# Fitting a nanobody to a helix and a strand of FtsQ

A helix lying beside an exposed strand poses two chemical problems at once. The strand offers backbone hydrogen bonds that demand precise alignment, while the helix presents an uneven mix of greasy and polar side chains. This nanobody faced such a site on the bacterial cell division protein FtsQ.

The target sequence: MKVLQGYREMGQMLAKDRFTLKEAAMTARRSWQLTLNNDIKLNLGRGDTMKRLARFVELYPVLQQQAQTDGKRISYVDLRYDSGAAVGWAPLPPEESTQQQNQAQAEQQ

The starting nanobody: QVQLVESGGGLVQPGGSLRLSCAASGFPFPPQLMNWYRQVPGQGLEWVTSILLSGLTLYADSVKGRFTVSRDNPKSTVSLQMNSLKPEDTGVYYCMARQDLSSPEKHWGQGTQVTVSS

A model of the two together, with the target as the first chain:
Amino acid sequence: MKVLQGYREMGQMLAKDRFTLKEAAMTARRSWQLTLNNDIKLNLGRGDTMKRLARFVELYPVLQQQAQTDGKRISYVDLRYDSGAAVGWAPLPPEESTQQQNQAQAEQQ
Amino acid sequence: QVQLVESGGGLVQPGGSLRLSCAASGFPFPPQLMNWYRQVPGQGLEWVTSILLSGLTLYADSVKGRFTVSRDNPKSTVSLQMNSLKPEDTGVYYCMARQDLSSPEKHWGQGTQVTVSS
């Protein structure tokens, strides 16, 4: 089944780079949407999803640096382009929310 | 020793186009990251776009589809083609470069004014 195989392949690629899939969905138009464990949403579309996911991994250090510089968090990354991405930003979560997230991850292990 | 010089700003009507350029000098090798920021009156600096040495690009959602960043590594230049300009694009546009992501140094240009008004 291509949906399950796609999910597994994307999860394996992300794990090599220390990301964890929190959720993966295919829209009615067969467009992949992913949510990572840090709540970043990725729009992969219908096209070459593995190449687009690899592009996100390459871009992530730049995105992370920009988020830290601007005091914001990455909300979504739209990878439905041939050679790049568009980025939506969100305000940083309250310090309490960050501490609760870290605590929940520790308790799950 | 590092210098960034922007050019190409001006006054345009809504729907118009401008092409900004940033000439970089003094880097020992092409910077890994080249950026455009803008300062909108009454607000802080807003990131607009980035381009990596590899040619990969990043855009703020507000400019995607309208702006195109490119770089010419042999000429040490980065360009920003701005199409379908809106009044909210008005501001001073700054070029910023980093040699690499591990470097804390940010190198800024002096800025070029873009005004979109009917």
């Amino acid at each position: 089944m291509k949906v399950l195989q796609g999910y597994r392949e994307m999860g394996q690629m992300l794990a090599k780079d220390r990301f964890t899939l929190k959720e993966a969905a295919m829209t009615a138009r067969r467009s992949w949407q992913l949510t990572l464990n840090n709540d970043i949403k990725l729009n992969l579309g219908r096209g070459d999803t593995m190449k687009r996911l690899a592009r996100f991994v390459e871009l992530y250090p730049v995105l992370q640096q920009q988020a830290q510089t601007d005091g914001k968090r990455i909300s979504y990354v739209d990878l439905r382009y041939d050679s790049g991405a568009a980025v939506g930003w969100a305000p940083l979560p309250p310090e309490e929310s960050t501490q609760q997230q870290n605590q929940a991850q520790a308790e799950q292990q | 020793q590092v210098q960034l010089v922007e050019s190409g700003g001006g006054l345009v009507q809504p729907g118009g186009s401008l092409r900004l350029s940033c000439a970089a000098s003094g880097f020992p090798f092409p910077p890994q990251l080249m950026n455009w920021y803008r300062q909108v009156p009454g607000q802080g600096l807003e990131w607009v776009t980035s381009i990596l040495l590899s040619g990969l690009t990043l855009y703020a959602d507000s400019v995607k589809g309208r702006f195109t960043v490119s770089r010419d590594n042999p000429k040490s230049t980065v360009s920003l083609q701005m199409n379908s300009l809106k009044p909210e694009d008005t501001g001073v546009y700054y070029c910023m470069a980093r040699q690499d992501l591990s470097s804390p140094e940010k190198h800024w240009g002096q800025g070029t004014q873009v005004t979109v008004s009917s």

All structures and binding effects here were predicted by computer, and none was measured. Numbering runs sequentially along each chain, without an antibody scheme.

At the start, binder residues 57 to 61, in and just beyond the CDR2 loop, paired with the target strand at Ala85 and Val87. Several binder leucines covered the helix around target Leu59 and Val62, while framework residues Tyr37 and Trp47 met target Gln66. Each trial made one or more swaps in the best design so far, called the parent.

## Leu58 to Ala

The Leu58 to Ala variant was predicted to bind more strongly than the starting design. Leucine had touched target Leu59, Val62 and Leu63, whereas alanine reached only Leu59. However, binder Tyr37 now packed against target Gln66, and binder Leu52 against target Glu58, suggesting that less bulk let the neighbors settle closer. This became the parent.

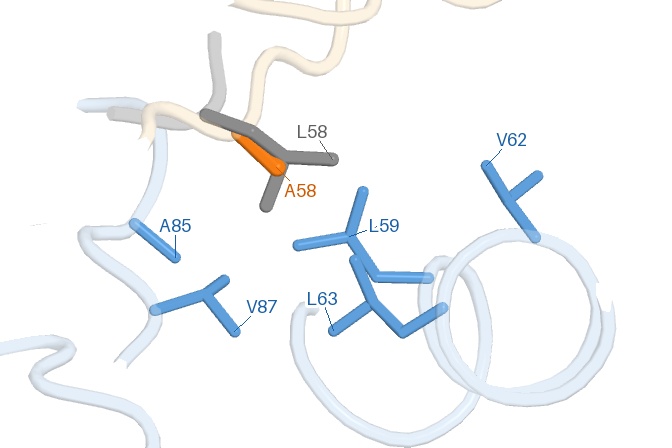
Leu58 to Ala, with the old side chain gray, the new one orange, and target residues including Leu59, Val62 and Leu63 blue. Throughout, dashed lines are the polar contacts of just the one model drawn; a bond that most other predictions lack is treated as absent in the text.

## Ser50 to Trp, Leu56 to Trp and Arg98 to Phe

Together, Ser50 to Trp, Leu56 to Trp and Arg98 to Phe were predicted to reduce affinity sharply. Both tryptophans found new contacts, but binder Tyr37 lost its hold on target Gln66, and Phe98 could not replace arginine's hydrogen bond to target Gln65. Crowding was plausible, though no single swap could be blamed.

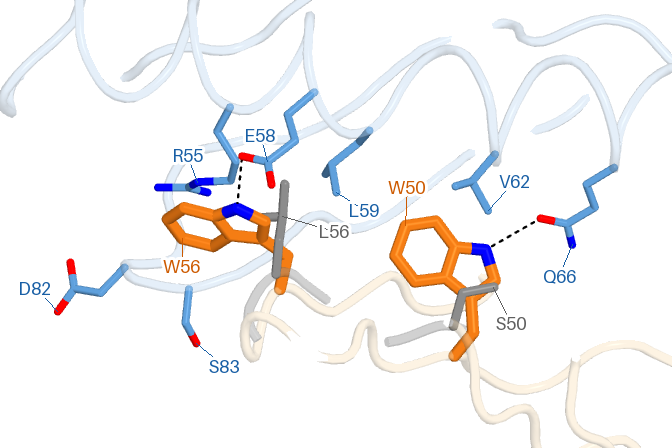
Leu56 to Trp and Ser50 to Trp near target Arg55, Glu58, Leu59, Val62 and Gln66.

## Arg98 to Lys

In a word, the prediction for Arg98 to Lys was better. At this position in the CDR3 loop, both side chains hydrogen-bonded to target Gln65, so the contacts did not explain the gain. Lysine was carried forward.

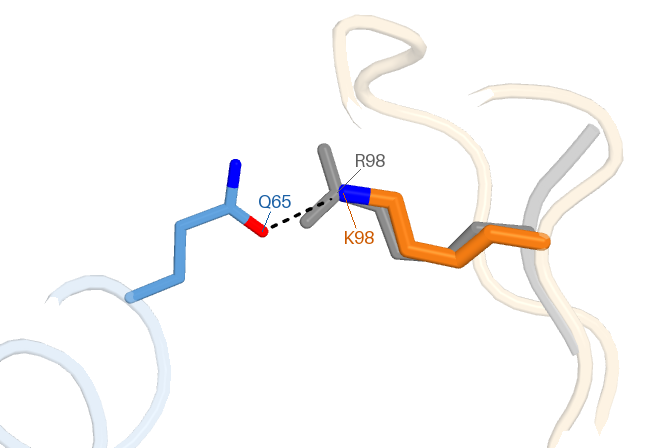
Arg98 to Lys beside target Gln65.

## Ser102 to Arg

Ser102 to Arg was a probable wash in the model. Neither side chain made lasting contact with the target from this CDR3 position, so the added charge apparently had no partner. The parent kept serine.

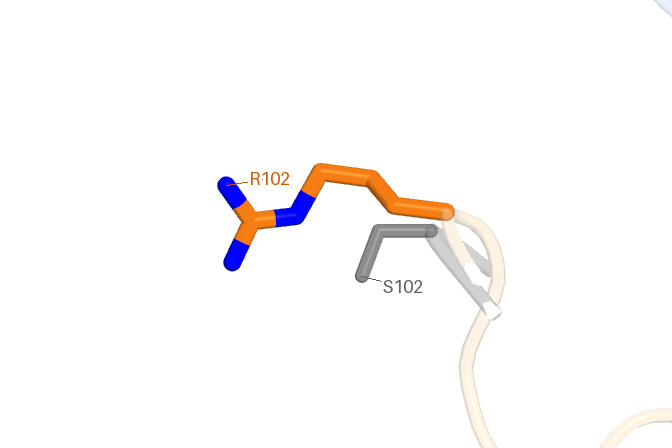
Ser102 to Arg, with no target residue near enough to show.

## Leu56 to Phe

For predicted binding, Leu56 to Phe was highly detrimental. The ring kept target Arg55 and Leu59 but traded Glu58 for Gly84. A hydrogen bond gained between binder Thr57 and the backbone of target Ser83 did not compensate. A broad, flat ring may have fitted the helix less well than leucine, which stayed.

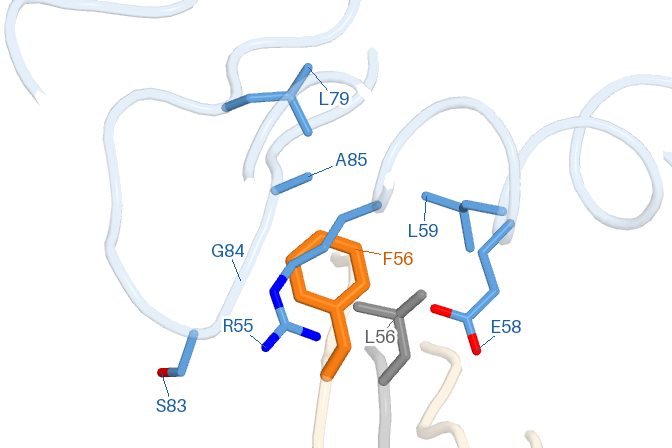
Leu56 to Phe among target Arg55, Glu58, Leu59 and Gly84.

## Leu33 to Tyr, Ala58 to Lys and Lys98 to Gly

Introduced together, Leu33 to Tyr, Ala58 to Lys and Lys98 to Gly severely impaired modelled binding. The old residues had contacted target Val62, Leu59 and Gln65, respectively, but the variant could not be placed reliably on the target. Burying a charge at position 58 was one possible cause among several.

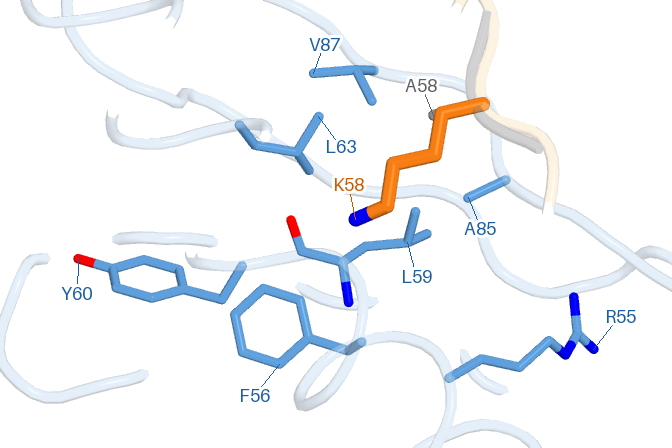
Ala58 to Lys, overlaid on the parent's pose, near target Leu59, Leu63, Ala85 and Val87.

## Tyr59 to Ile

The Tyr59 to Ile variant had predicted binding on par with the parent's. Isoleucine kept the backbone hydrogen bonds to target Ala85 and Val87, which need no particular side chain. It also touched target Ala86, and binder Lys64 gained a salt bridge to target Asp78, but with no net benefit the swap was dropped.

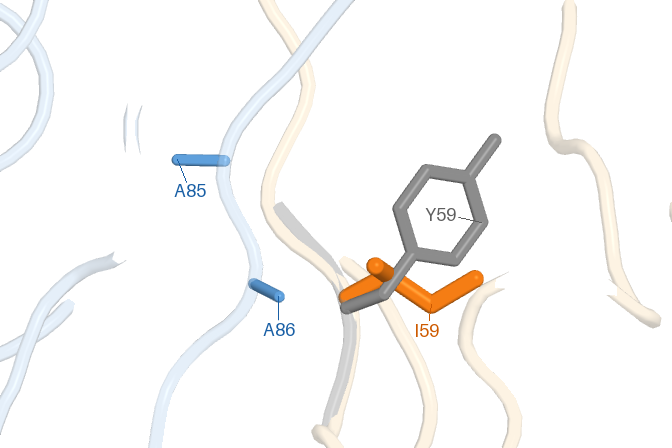
Tyr59 to Ile beside target Ala85 and Ala86.

## Leu56 to Ile

Leu56 to Ile was predicted to preserve affinity. Both isomers lay against target Arg55, Glu58 and Leu59, a reminder that charged residues also offer carbon chains for packing. Given the phenylalanine result, this spot seemed to suit a medium aliphatic group. The parent was unchanged.

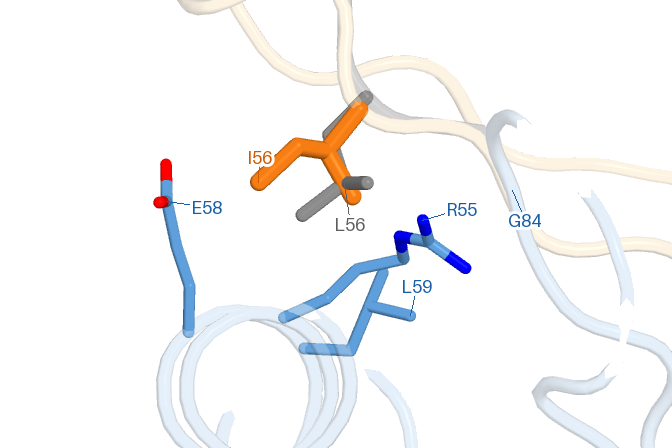
Leu56 to Ile against target Arg55, Glu58 and Leu59.

## Ala58 to Ser

The computed verdict on Ala58 to Ser was much worse. Serine still touched target Leu59, but binder Trp47 lost contact with target Leu63. A hydroxyl in these greasy surroundings probably gave up its water without finding a good partner, so being small was not enough. Alanine stayed.

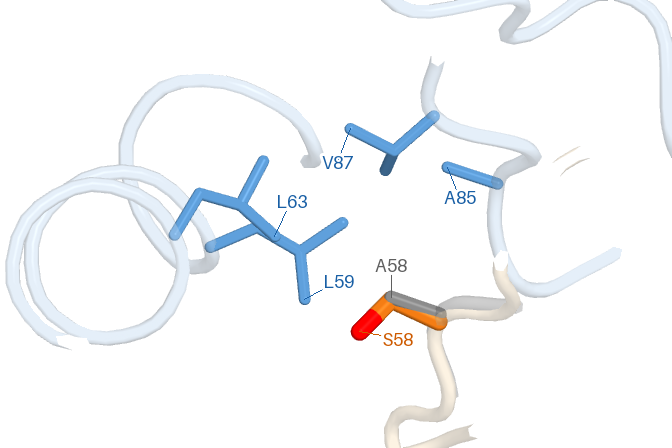
Ala58 to Ser among target Leu59, Leu63, Ala85 and Val87.

## Lys98 to Thr

Lys98 to Thr came out as a large predicted impairment. The side chain's hydrogen bond to target Gln65 vanished, along with the backbone hydrogen bond linking binder Leu101 to that glutamine. Threonine was probably too short to span the gap, and lysine was retained.

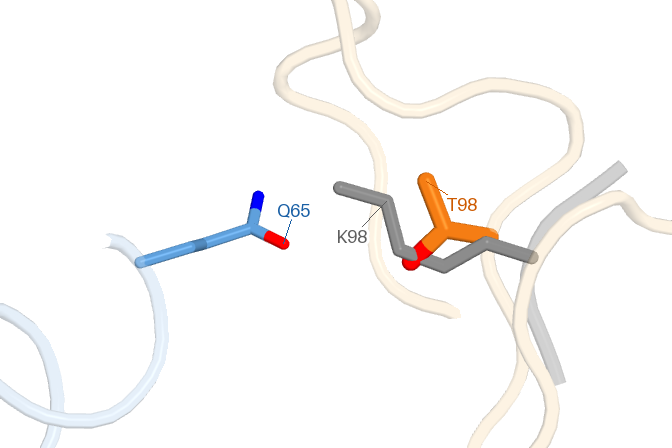
Lys98 to Thr near target Gln65.

## Thr57 to Ala, Leu101 to Ile and Pro104 to Arg

For modelled binding, the combination of Thr57 to Ala, Leu101 to Ile and Pro104 to Arg was beneficial. The contacts offered no clear reason. Position 57 kept its backbone pairing with target Ala85, position 101 still met target Val62 and Gln65, and position 104 had no stable contact before or after. All three swaps entered the parent, with the credit unassigned.

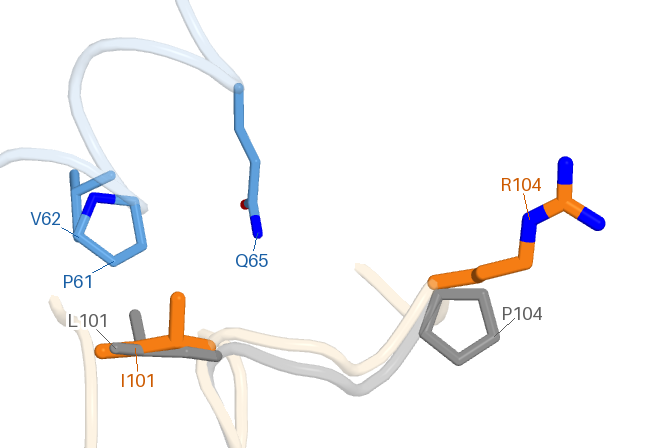
Leu101 to Ile and Pro104 to Arg, with target Pro61, Val62 and Gln65.

## Leu52 to Tyr

When introduced into the new parent, Leu52 to Tyr greatly weakened predicted binding. This CDR2 residue kept its contact with target Glu58 and added Val62, but binder Trp47 came away from target Leu63. The larger ring may have propped the two surfaces apart, and it was discarded.

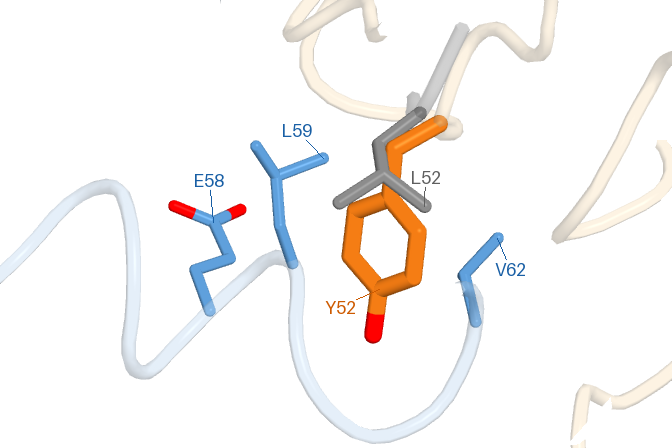
Leu52 to Tyr beside target Glu58, Leu59 and Val62.

## Ser50 to Gly

The Ser50 to Gly variant was expected to bind far more weakly than the parent. Serine had only grazed target Val62, yet replacing it also cost the contact between binder Trp47 and target Leu63. Serine, which was kept, may have supported the binding surface in a way that flexible glycine could not.

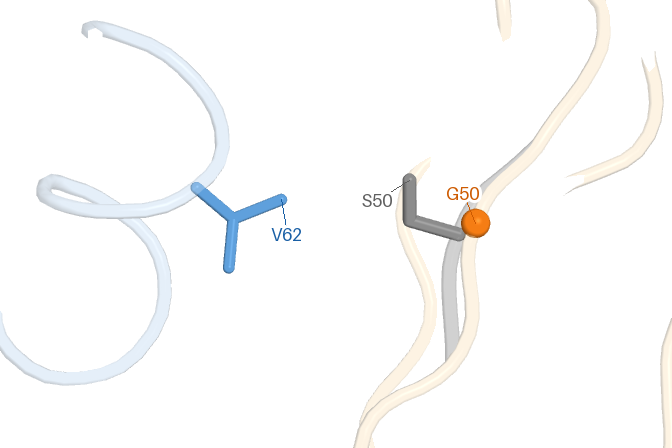
Ser50 to Gly near target Val62.

## Leu52 to Asn

Leu52 to Asn was predicted to lower affinity. Asparagine replaced packing against target Glu58 with a hydrogen bond, and binder Lys64 gained contact with target Ala85. Meanwhile, binder Tyr37 and Trp47 lost packing against target Gln66 and Leu63, respectively, and binder Lys98 lost its bond to target Gln65. The new polar contact apparently could not pay for a looser fit along the helix.

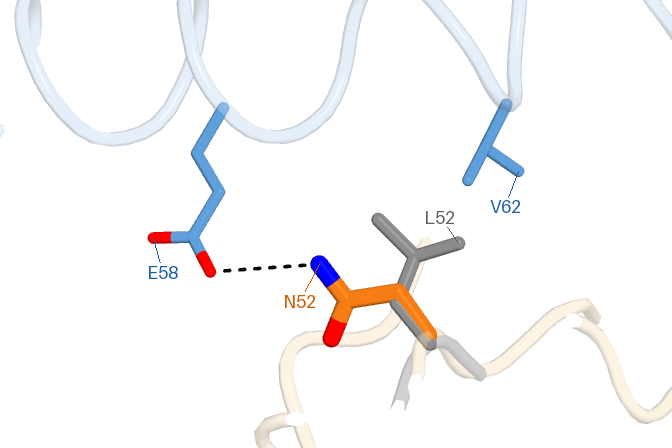
Leu52 to Asn near target Glu58 and Val62, with the parent overlaid on the new pose.

## Ser102 to Lys

One word covered the prediction for Ser102 to Lys: neutral. Both residues merely brushed target Gln65. As with arginine, a positive charge on this fringe seemed to add nothing, and serine remained.

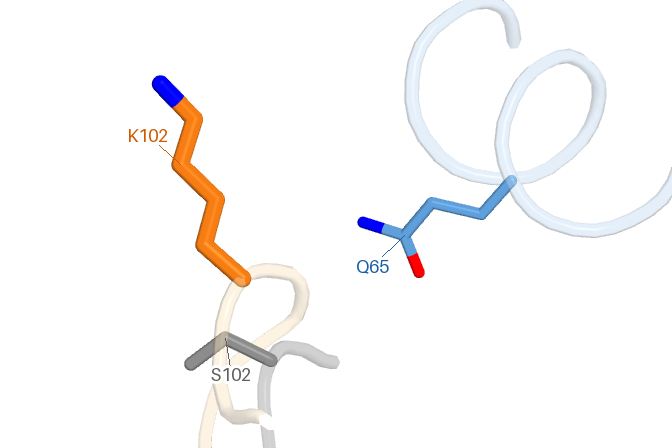
Ser102 to Lys near target Gln65.

## Ile101 to Leu

Ile101 to Leu was computed to be a likely wash, so isoleucine stayed. Either residue packed against target Val62 and made a backbone hydrogen bond to target Gln65. This reversal suggested that the earlier triple swap owed its gain to Ala57, Arg104 or both.

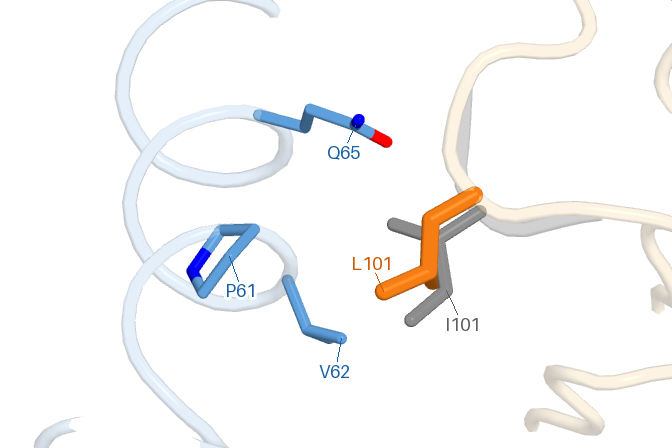
Ile101 to Leu beside target Pro61, Val62 and Gln65.

## Tyr59 to Trp

For predicted binding, Tyr59 to Trp was neutral. Tryptophan preserved the backbone pairing and spread across target Tyr81, Gly84, Ala85 and Ala86. Binder Leu56 and Ala57 gained contacts with target Ser83, while binder Lys64 lost target Tyr81. As with isoleucine, the backbone seemed to matter more than extra packing, and tyrosine stayed.

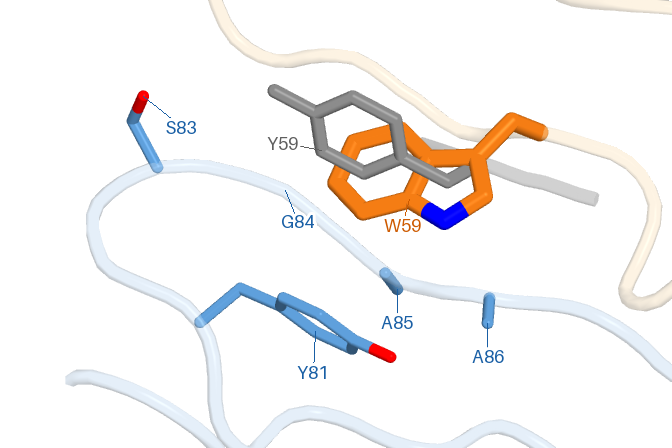
Tyr59 to Trp alongside target Tyr81, Ser83, Gly84, Ala85 and Ala86.

## Ser54 to Arg

Placed in CDR2, Ser54 to Arg had no appreciable effect on modelled binding. A hydrogen bond to target Glu58 became a salt bridge. The cost of dehydrating and ordering a long, charged side chain may have cancelled the attraction, and the swap was not kept.

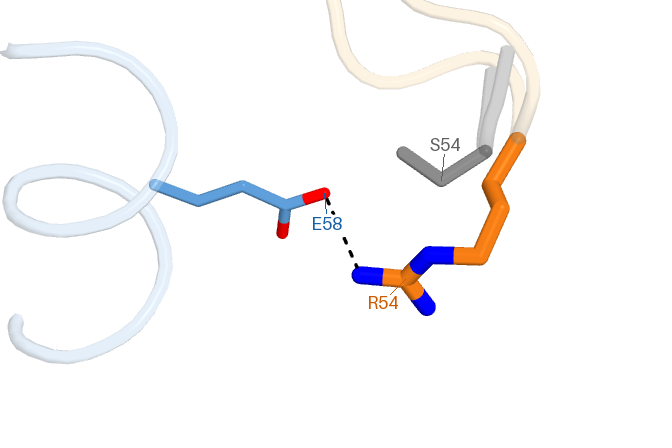
Ser54 to Arg beside target Glu58.

## Lys98 to Asn

The Lys98 to Asn variant's predicted binding was weaker than the parent's. The hydrogen bond to target Gln65 disappeared, and binder Trp47 lost target Leu63. Asparagine can donate hydrogen bonds, but like threonine it probably lacked the reach.

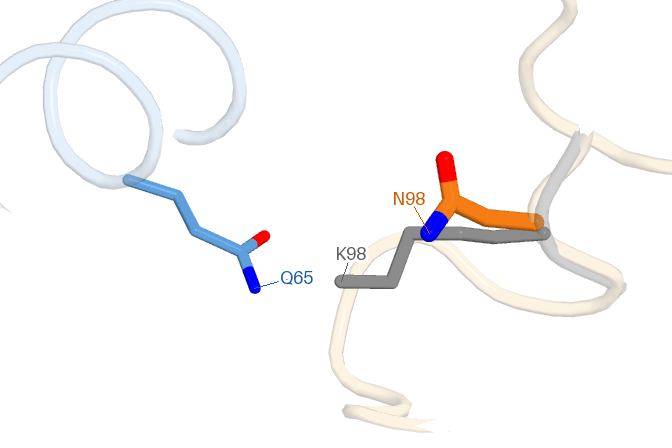
Lys98 to Asn near target Gln65.

## The resulting design

The best design overall carried Thr57 to Ala, Leu58 to Ala, Arg98 to Lys, Leu101 to Ile and Pro104 to Arg. It was predicted to bind far better than the starting nanobody, with a confidently modelled interface.

Its sequence: QVQLVESGGGLVQPGGSLRLSCAASGFPFPPQLMNWYRQVPGQGLEWVTSILLSGLAAYADSVKGRFTVSRDNPKSTVSLQMNSLKPEDTGVYYCMAKQDISSREKHWGQGTQVTVSS

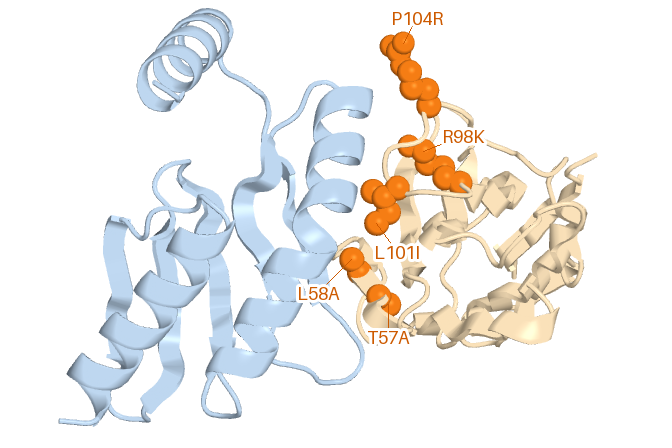
The whole final complex, with the target pale blue, the binder pale orange and the changed side chains as orange spheres.

## What FtsQ wants from a binder

Along the strand, the predictions favored backbone pairing from binder positions 57, 59 and 61 to target Ala85 and Val87, with tyrosine, isoleucine or tryptophan all tolerated at 59. Against the helix, they favored a small, nonpolar alanine at binder position 58, serine at 50, and medium aliphatic side chains at 52, 56 and 101. Binder Tyr37 and Trp47 were never varied, but their contacts with target Gln66 and Leu63 often slipped in poorer designs.

Among the polar contacts, target Gln65 was best served by a long hydrogen bond donor at binder position 98, preferably lysine, while target Glu58 accepted serine or arginine at binder position 54. The predictions argued against aromatic rings at 52 and 56, polar groups at 52 and 58, glycine at 50 and short side chains at 98. On this surface, they favored side chains that fitted with their neighbors over those that simply touched more of the target.